# Tuning a minibinder against a bacterial nucleotidase

The surface this binder covers, on a nucleotidase from a Nitrospirota bacterium, is a mix of helices and loops. One helix offers a hydrophobic patch next to two glutamates, the loops bring aspartates and exposed backbone, and a histidine-rich helix lies further along. The binder has 67 residues and meets this surface with two helices.

Target sequence: MNRTVSKAKRILGVDIDNVLAESDACLRTMIRQRFQIALDEKDITQYDYGAYGVTEEQLVEVFNLFNTDTCRTLKLIAGAKAALSRLTARYEIALVTSRNPASKESTEYWLKKKSLPYDQLHFNDEKHALGIPYYAFVEDRHEHAHRIASTGATVYLMTRPWNAMPLAHPNVHRVASWKEILRHLL

Starting binder: QYTLAELEELAKRAREQYKYFKAQIEALEKSGDKSEDAFDLVLILIAPYFFYMRQFFRFRYKISQLQ

The predicted pose of the binder on its target:
Amino acid sequence: MNRTVSKAKRILGVDIDNVLAESDACLRTMIRQRFQIALDEKDITQYDYGAYGVTEEQLVEVFNLFNTDTCRTLKLIAGAKAALSRLTARYEIALVTSRNPASKESTEYWLKKKSLPYDQLHFNDEKHALGIPYYAFVEDRHEHAHRIASTGATVYLMTRPWNAMPLAHPNVHRVASWKEILRHLL
Amino acid sequence: QYTLAELEELAKRAREQYKYFKAQIEALEKSGDKSEDAFDLVLILIAPYFFYMRQFFRFRYKISQLQ
Repeated sequence: MNRTVSKAKRILGVDIDNVLAESDACLRTMIRQRFQIALDEKDITQYDYGAYGVTEEQLVEVFNLFNTDTCRTLKLIAGAKAALSRLTARYEIALVTSRNPASKESTEYWLKKKSLPYDQLHFNDEKHALGIPYYAFVEDRHEHAHRIASTGATVYLMTRPWNAMPLAHPNVHRVASWKEILRHLL
Repeated sequence: QYTLAELEELAKRAREQYKYFKAQIEALEKSGDKSEDAFDLVLILIAPYFFYMRQFFRFRYKISQLQ
């Protein structure tokens, strides 16, 4: 081990929902099971579940349950765990989520249950403004990707129906999978 | 700490705001304008839309905890 290269690792920012966890699929399943309203992934544009007869009160019920309970049972996004396990050797992993902070216990439970490696966990909507010098960030949301990229960080945007609008920022790169992300970061 | 009445007012104002920004985004998307200026405006509108939508559901969560 070379002690003169013990500088802090570069920081990789990583979102949780729809980057590590299949949150959209879970929410659509909850809505279908509780209210008999079927939503297709392709119809979730701009992350809006309310477009197909789902009321605000129904969404309140779903999100409250998701935050306190159901997010504890989320499935992993394909390749996410294997990718984090490889990346933690080279990067400090900062998880940054816009989840309701009331979900902190449930989120930590899920992270431990799935044995996901990470160094930091932040609940904050203004991911770009945390003062964290991201080397790169993995996101699924346009607004977060654009604002983070504007700080000079590279952002890998996982292509989803809700981020299909053209995005012409030079620091934002669309990716289809964790396998593709690893080709850039390793 | 907020009272129930304060949370209800905060949720109402957050709802008004996110509905406002959603309507502007939808109007731009329906206009068919593909210019960089239109795209930049949509990106500008998306951030407050999601901020107020999250605030609305967070206030509604807190209301549910008082009931």

Nothing here was measured: every structure and outcome is a computer prediction. Each step mutates the best design so far and is judged against it.

1. Met53Leu changes a residue on the binder's second helix that only grazes target Tyr47. The prediction is essentially unchanged. Leucine finds no lasting contact, suggesting that this side chain contributes little, and the starting design stays.

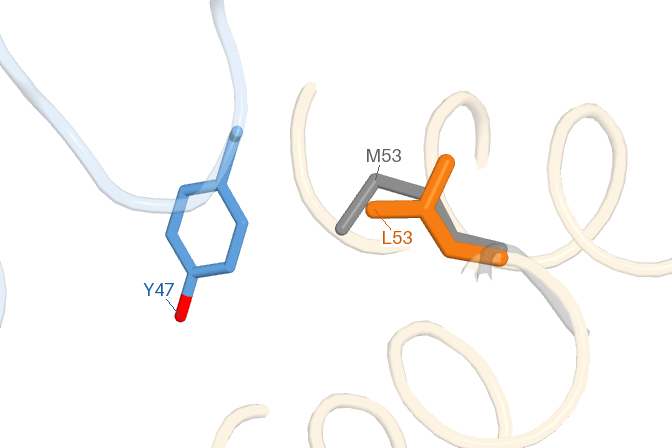
Met53Leu beside target Tyr47, with the old side chain in gray, the new one in orange and target residues in blue. Throughout, dashed lines are the polar contacts of just the one model drawn; the text follows the consensus of the predictions, so the two can differ.

2. Phe57Tyr adds a hydroxyl to the ring that rests on the target's hydrophobic patch of Leu59, Val60 and Phe63. This design outperforms the start in silico and becomes the best design so far. Tyrosine keeps the same packing, while binder Tyr49 and Met53 gain contacts with target Asp48 and two polar links elsewhere drop out. The hydroxyl has no evident partner, so a small shift in the binder's seating may be responsible.

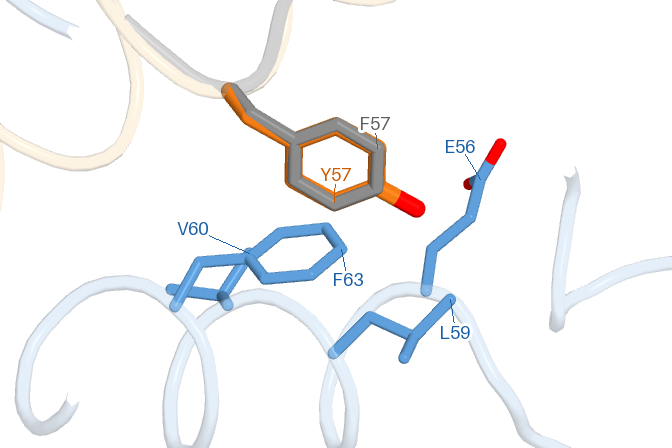
Phe57Tyr with target Glu56, Leu59, Val60 and Phe63.

3. Tyr61Ile replaces a second-helix ring that lies against target Asn64, Thr68 and Ala102. The variant comes out behind in the prediction. Isoleucine touches target Phe63 and Asn64 but loses Thr68 and Ala102, probably because it is too short to span the gap between the target's helix and loop.

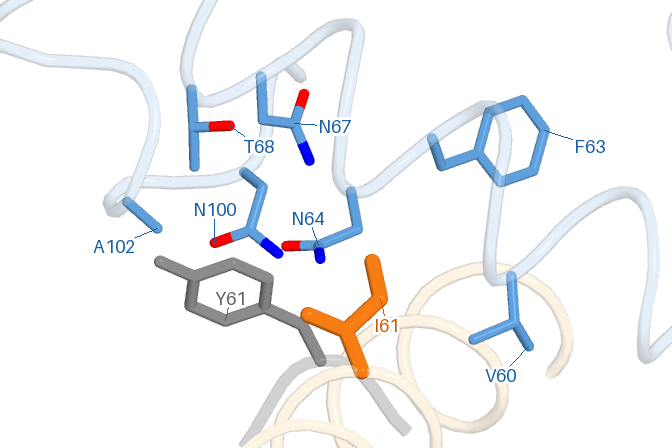
Tyr61Ile with target Phe63, Asn64, Thr68 and Ala102.

4. Met53Leu/Tyr61Ile combines the two swaps, with Met53 now resting on target Asp48 and Tyr61 still reaching Asn64, Thr68 and Ala102. The predicted effect is negative. Leu53 keeps the Asp48 contact, while Ile61 again gives up Thr68 and Ala102. Steps 1 and 3 point to the isoleucine as the likely cause.

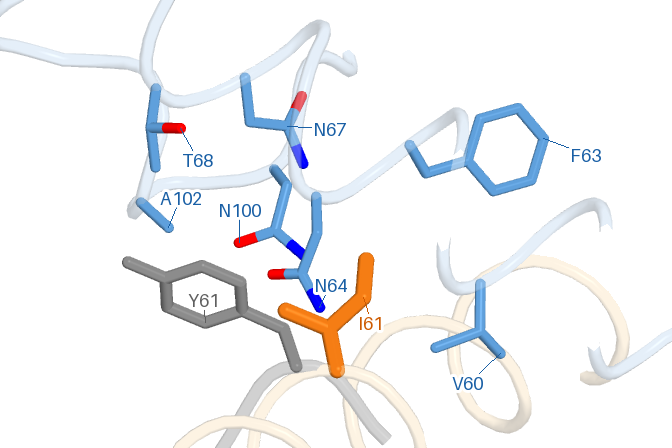
Tyr61Ile in the double mutant, with target Phe63, Asn64, Thr68 and Ala102.

5. Phe56Met puts a flexible chain in place of the second-helix ring that leans on target Glu56. It underperforms badly in silico, and the model can no longer place the binder with confidence. One contact hardly explains so large a drop, though the rigid ring may also brace the binder's own helices.

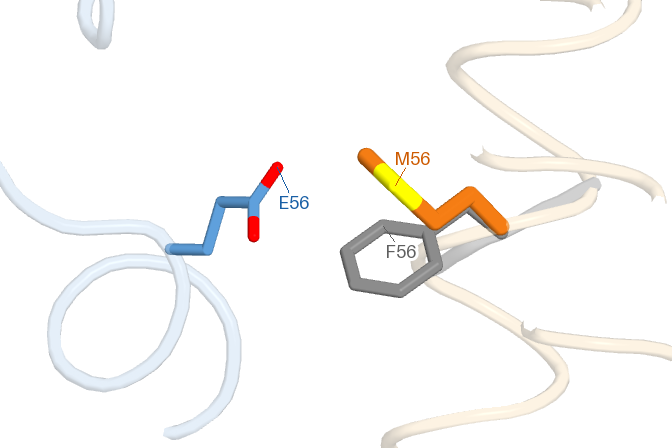
Phe56Met placed on the earlier design's pose, beside target Glu56.

6. Pro48Glu/Arg58Trp alters two second-helix positions. Pro48 has no stable target contact, whereas Arg58 hydrogen bonds to the backbone of target Ser98 and Arg99, lies against Asn100 and Pro101, and forms a salt bridge with Asp125. The pair comes out behind in the prediction. Glu48 finds no steady partner, and Trp58 covers target Asn100, Pro101 and Ala102 without the hydrogen bonds or salt bridge. Those lost polar links are a plausible cause, but this step cannot separate the two mutations.

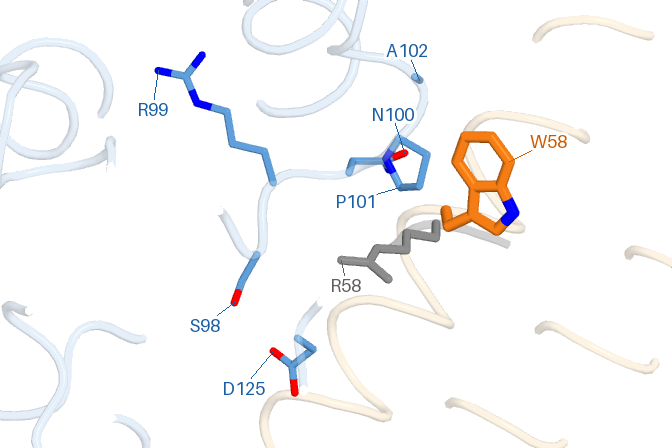
Arg58Trp in the double mutant, with target Ser98 through Ala102 and Asp125.

7. Arg58Trp alone tests the arginine that links the target's Ser98 loop to Asp125. The predicted effect is strongly negative. Tryptophan only brushes target Asn100 and Pro101, so bulk seems a poor substitute for a positive charge with several hydrogen bond donors. The milder loss in step 6 suggests that Glu48 cushioned the damage there.

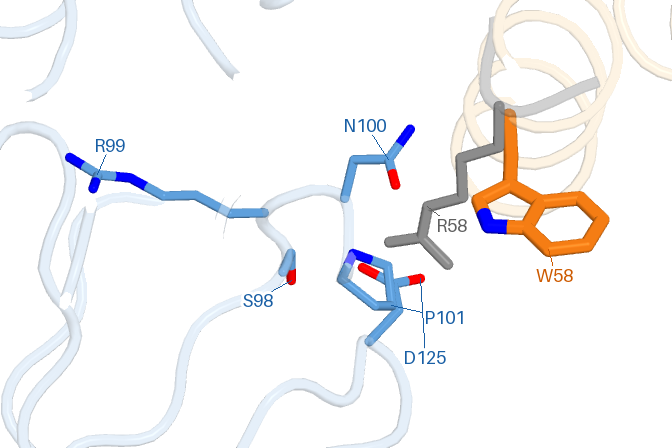
Arg58Trp with target Ser98, Arg99, Asn100, Pro101 and Asp125.

8. Arg54Lys shortens a second-helix side chain that touches target Ser98, pairs with Asp125 and sits near the like charge of Arg141. It underperforms in silico. Lysine keeps the salt bridge and even hydrogen bonds to Ser98, but no longer packs against either residue, and binder Arg58 loses touch with target Pro101. Arginine's broad, flat tip may fit this spot in a way that charge alone cannot.

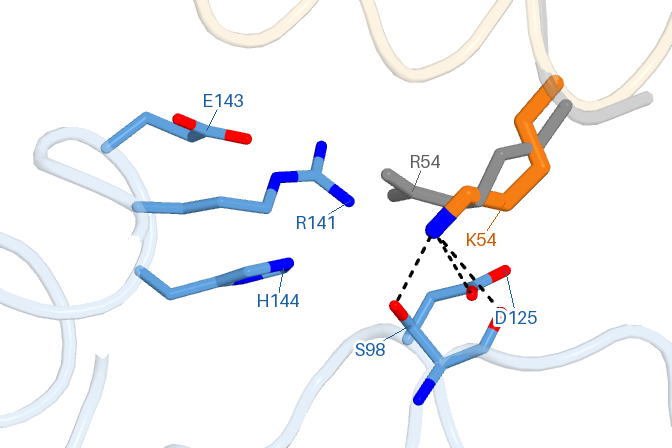
Arg54Lys with target Ser98, Asp125 and Arg141.

9. Phe51Asn/Arg60Glu changes two more residues on the second helix. Phe51 skims target Asp125 and Glu126, and Arg60 forms a salt bridge with target Glu57 while resting on Val60. The design falls far behind in the prediction, with no reliable binding position. A glutamate facing Glu57 would turn attraction into repulsion, although losing the Phe51 ring could matter too.

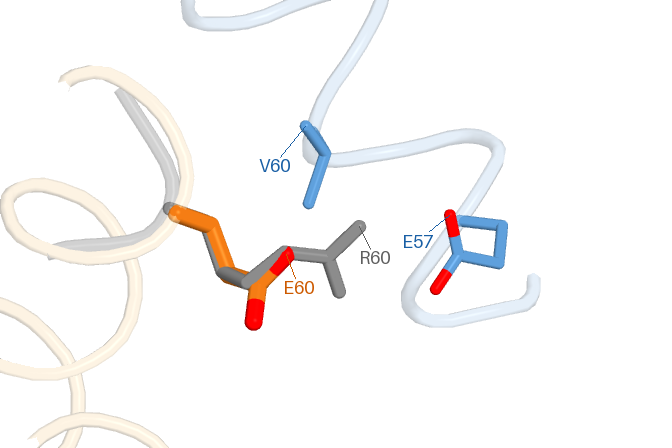
Arg60Glu placed on the earlier design's pose, with target Glu57 and Val60.

10. Phe39Gln/Pro48Glu replaces two second-helix residues, neither in steady contact with the target in the best design so far. The predicted effect is positive, and both mutations are carried forward alongside Tyr57. Gln39 just reaches target Pro166, and Glu48 now forms a salt bridge with target Arg147. Binder Asp40, Leu43 and Ala47 gain contacts with target His146, His142 and Glu143 respectively, while two lysine salt bridges from the first helix disappear. The new charge pair may help, as may removing a proline from a helix, but neither mutation is tested alone.

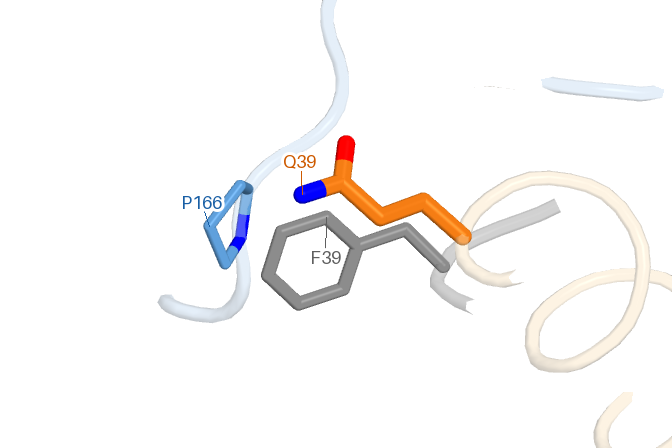
Phe39Gln beside target Pro166.

11. Tyr49Lys/Phe59Tyr changes a second-helix tyrosine that hydrogen bonds to target Asp48 and a phenylalanine with no regular target contact. The result is a tie in silico, so neither is kept. Lys49 forms a salt bridge with Asp48, apparently an even trade, and Tyr59 still has no partner on the target.

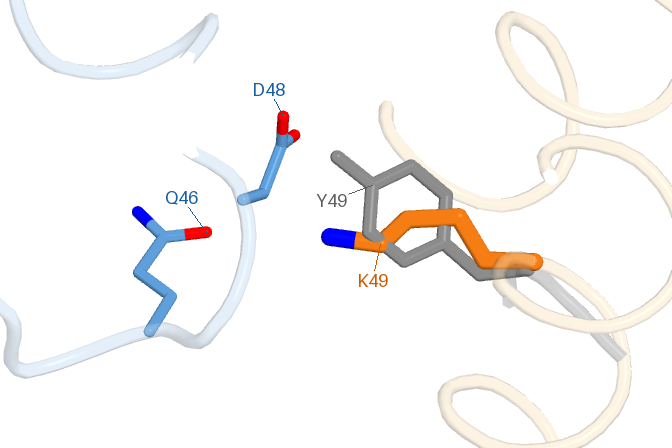
Tyr49Lys with target Gln46 and Asp48.

12. Arg15Asn acts on the binder's first helix, where the arginine lies along target Glu56 and forms a salt bridge with it. The variant underperforms by a wide margin in silico, and its placement on the target becomes uncertain. Short, neutral asparagine probably cannot supply the reach or the charge that ties this helix down.

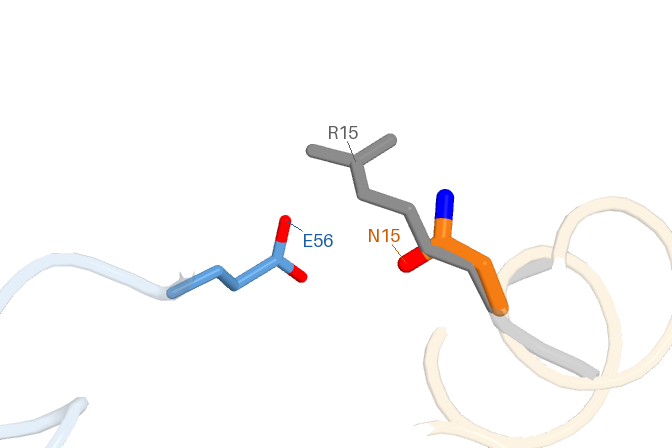
Arg15Asn placed on the earlier design's pose, beside target Glu56.

13. Leu43Ile reshapes a second-helix side chain nestled among target His142, His146, Met165 and Leu167. The predicted effect is neutral, and leucine stays. Isoleucine retains only His146 and Leu167, which suggests that this patch tolerates a looser hydrophobic fit.

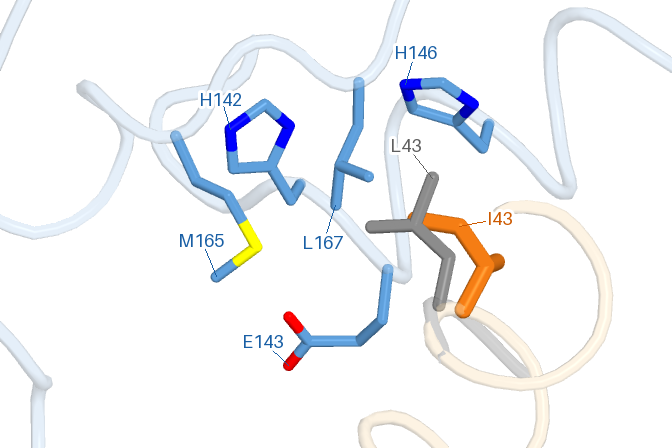
Leu43Ile with target His142, His146, Met165 and Leu167.

14. Leu43Lys/Arg58Lys puts lysine both at that patch and at the position that binds the target's Ser98 backbone and Asp125. It comes out far behind in the prediction, with no convincing arrangement of the complex. Either could be responsible: Lys43 brings charge to a partly nonpolar patch, and Lys58 may be unable to hold the loop and aspartate at once.

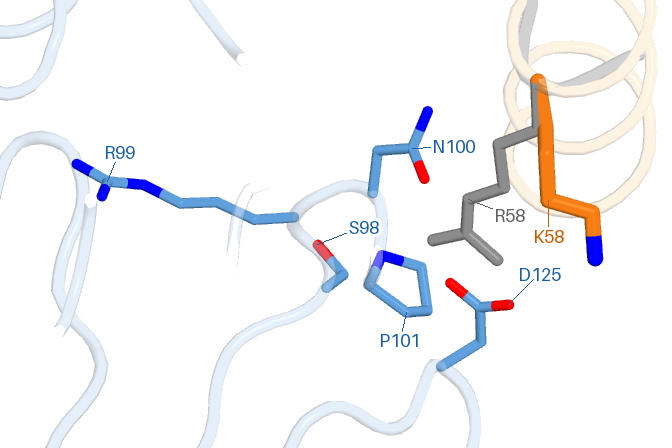
Arg58Lys placed on the earlier design's pose, with target Ser98, Asn100, Pro101 and Asp125.

15. Ala47Ser/Arg60Asp changes a second-helix alanine tucked against target Glu143 and Arg147, along with the arginine paired with target Glu57. The predicted effect is sharply negative, and the model again fails to settle on a placement. As in step 9, an acid facing Glu57 is the natural suspect, though the serine may share the blame.

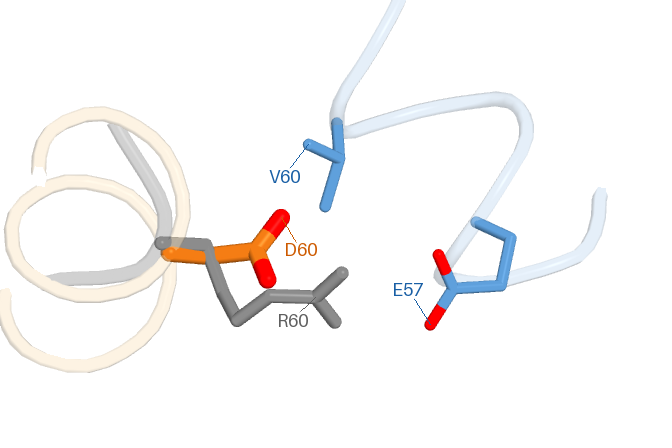
Arg60Asp placed on the earlier design's pose, with target Glu57 and Val60.

The best design overall is the one from step 10, carrying Phe39Gln/Pro48Glu/Phe57Tyr. It far outperforms the start in silico, and its interface is predicted with confidence.

Final binder: QYTLAELEELAKRAREQYKYFKAQIEALEKSGDKSEDAQDLVLILIAEYFFYMRQFYRFRYKISQLQ

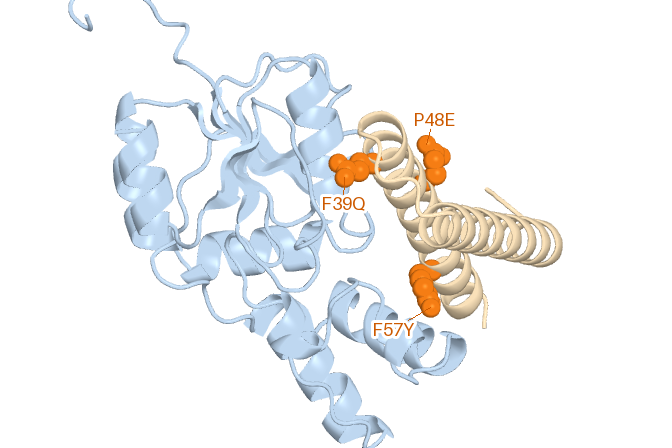
The final complex, with the target in pale blue, the binder in pale orange and the side chains that differ from the start as orange spheres.

Against this target, the predictions favor arginines facing the acidic residues: binder Arg15 at target Glu56, Arg54 and Arg58 at Asp125 and the Ser98 loop, and probably Arg60 at Glu57. They also favor an aromatic cluster, with binder Phe56 against target Glu56, Tyr57 on the hydrophobic patch and Tyr61 reaching Thr68 and Ala102. Near the histidine-rich helix, they prefer leucine or isoleucine at binder position 43, and Gln39 together with a Glu48 that pairs with target Arg147. Binder positions 49, 53 and 59 appear more forgiving. The changes to avoid, according to the predictions, are replacing the arginines (even with lysine at 54), putting an acid at position 60, and trading the rings at 56 or 61 for smaller aliphatic chains.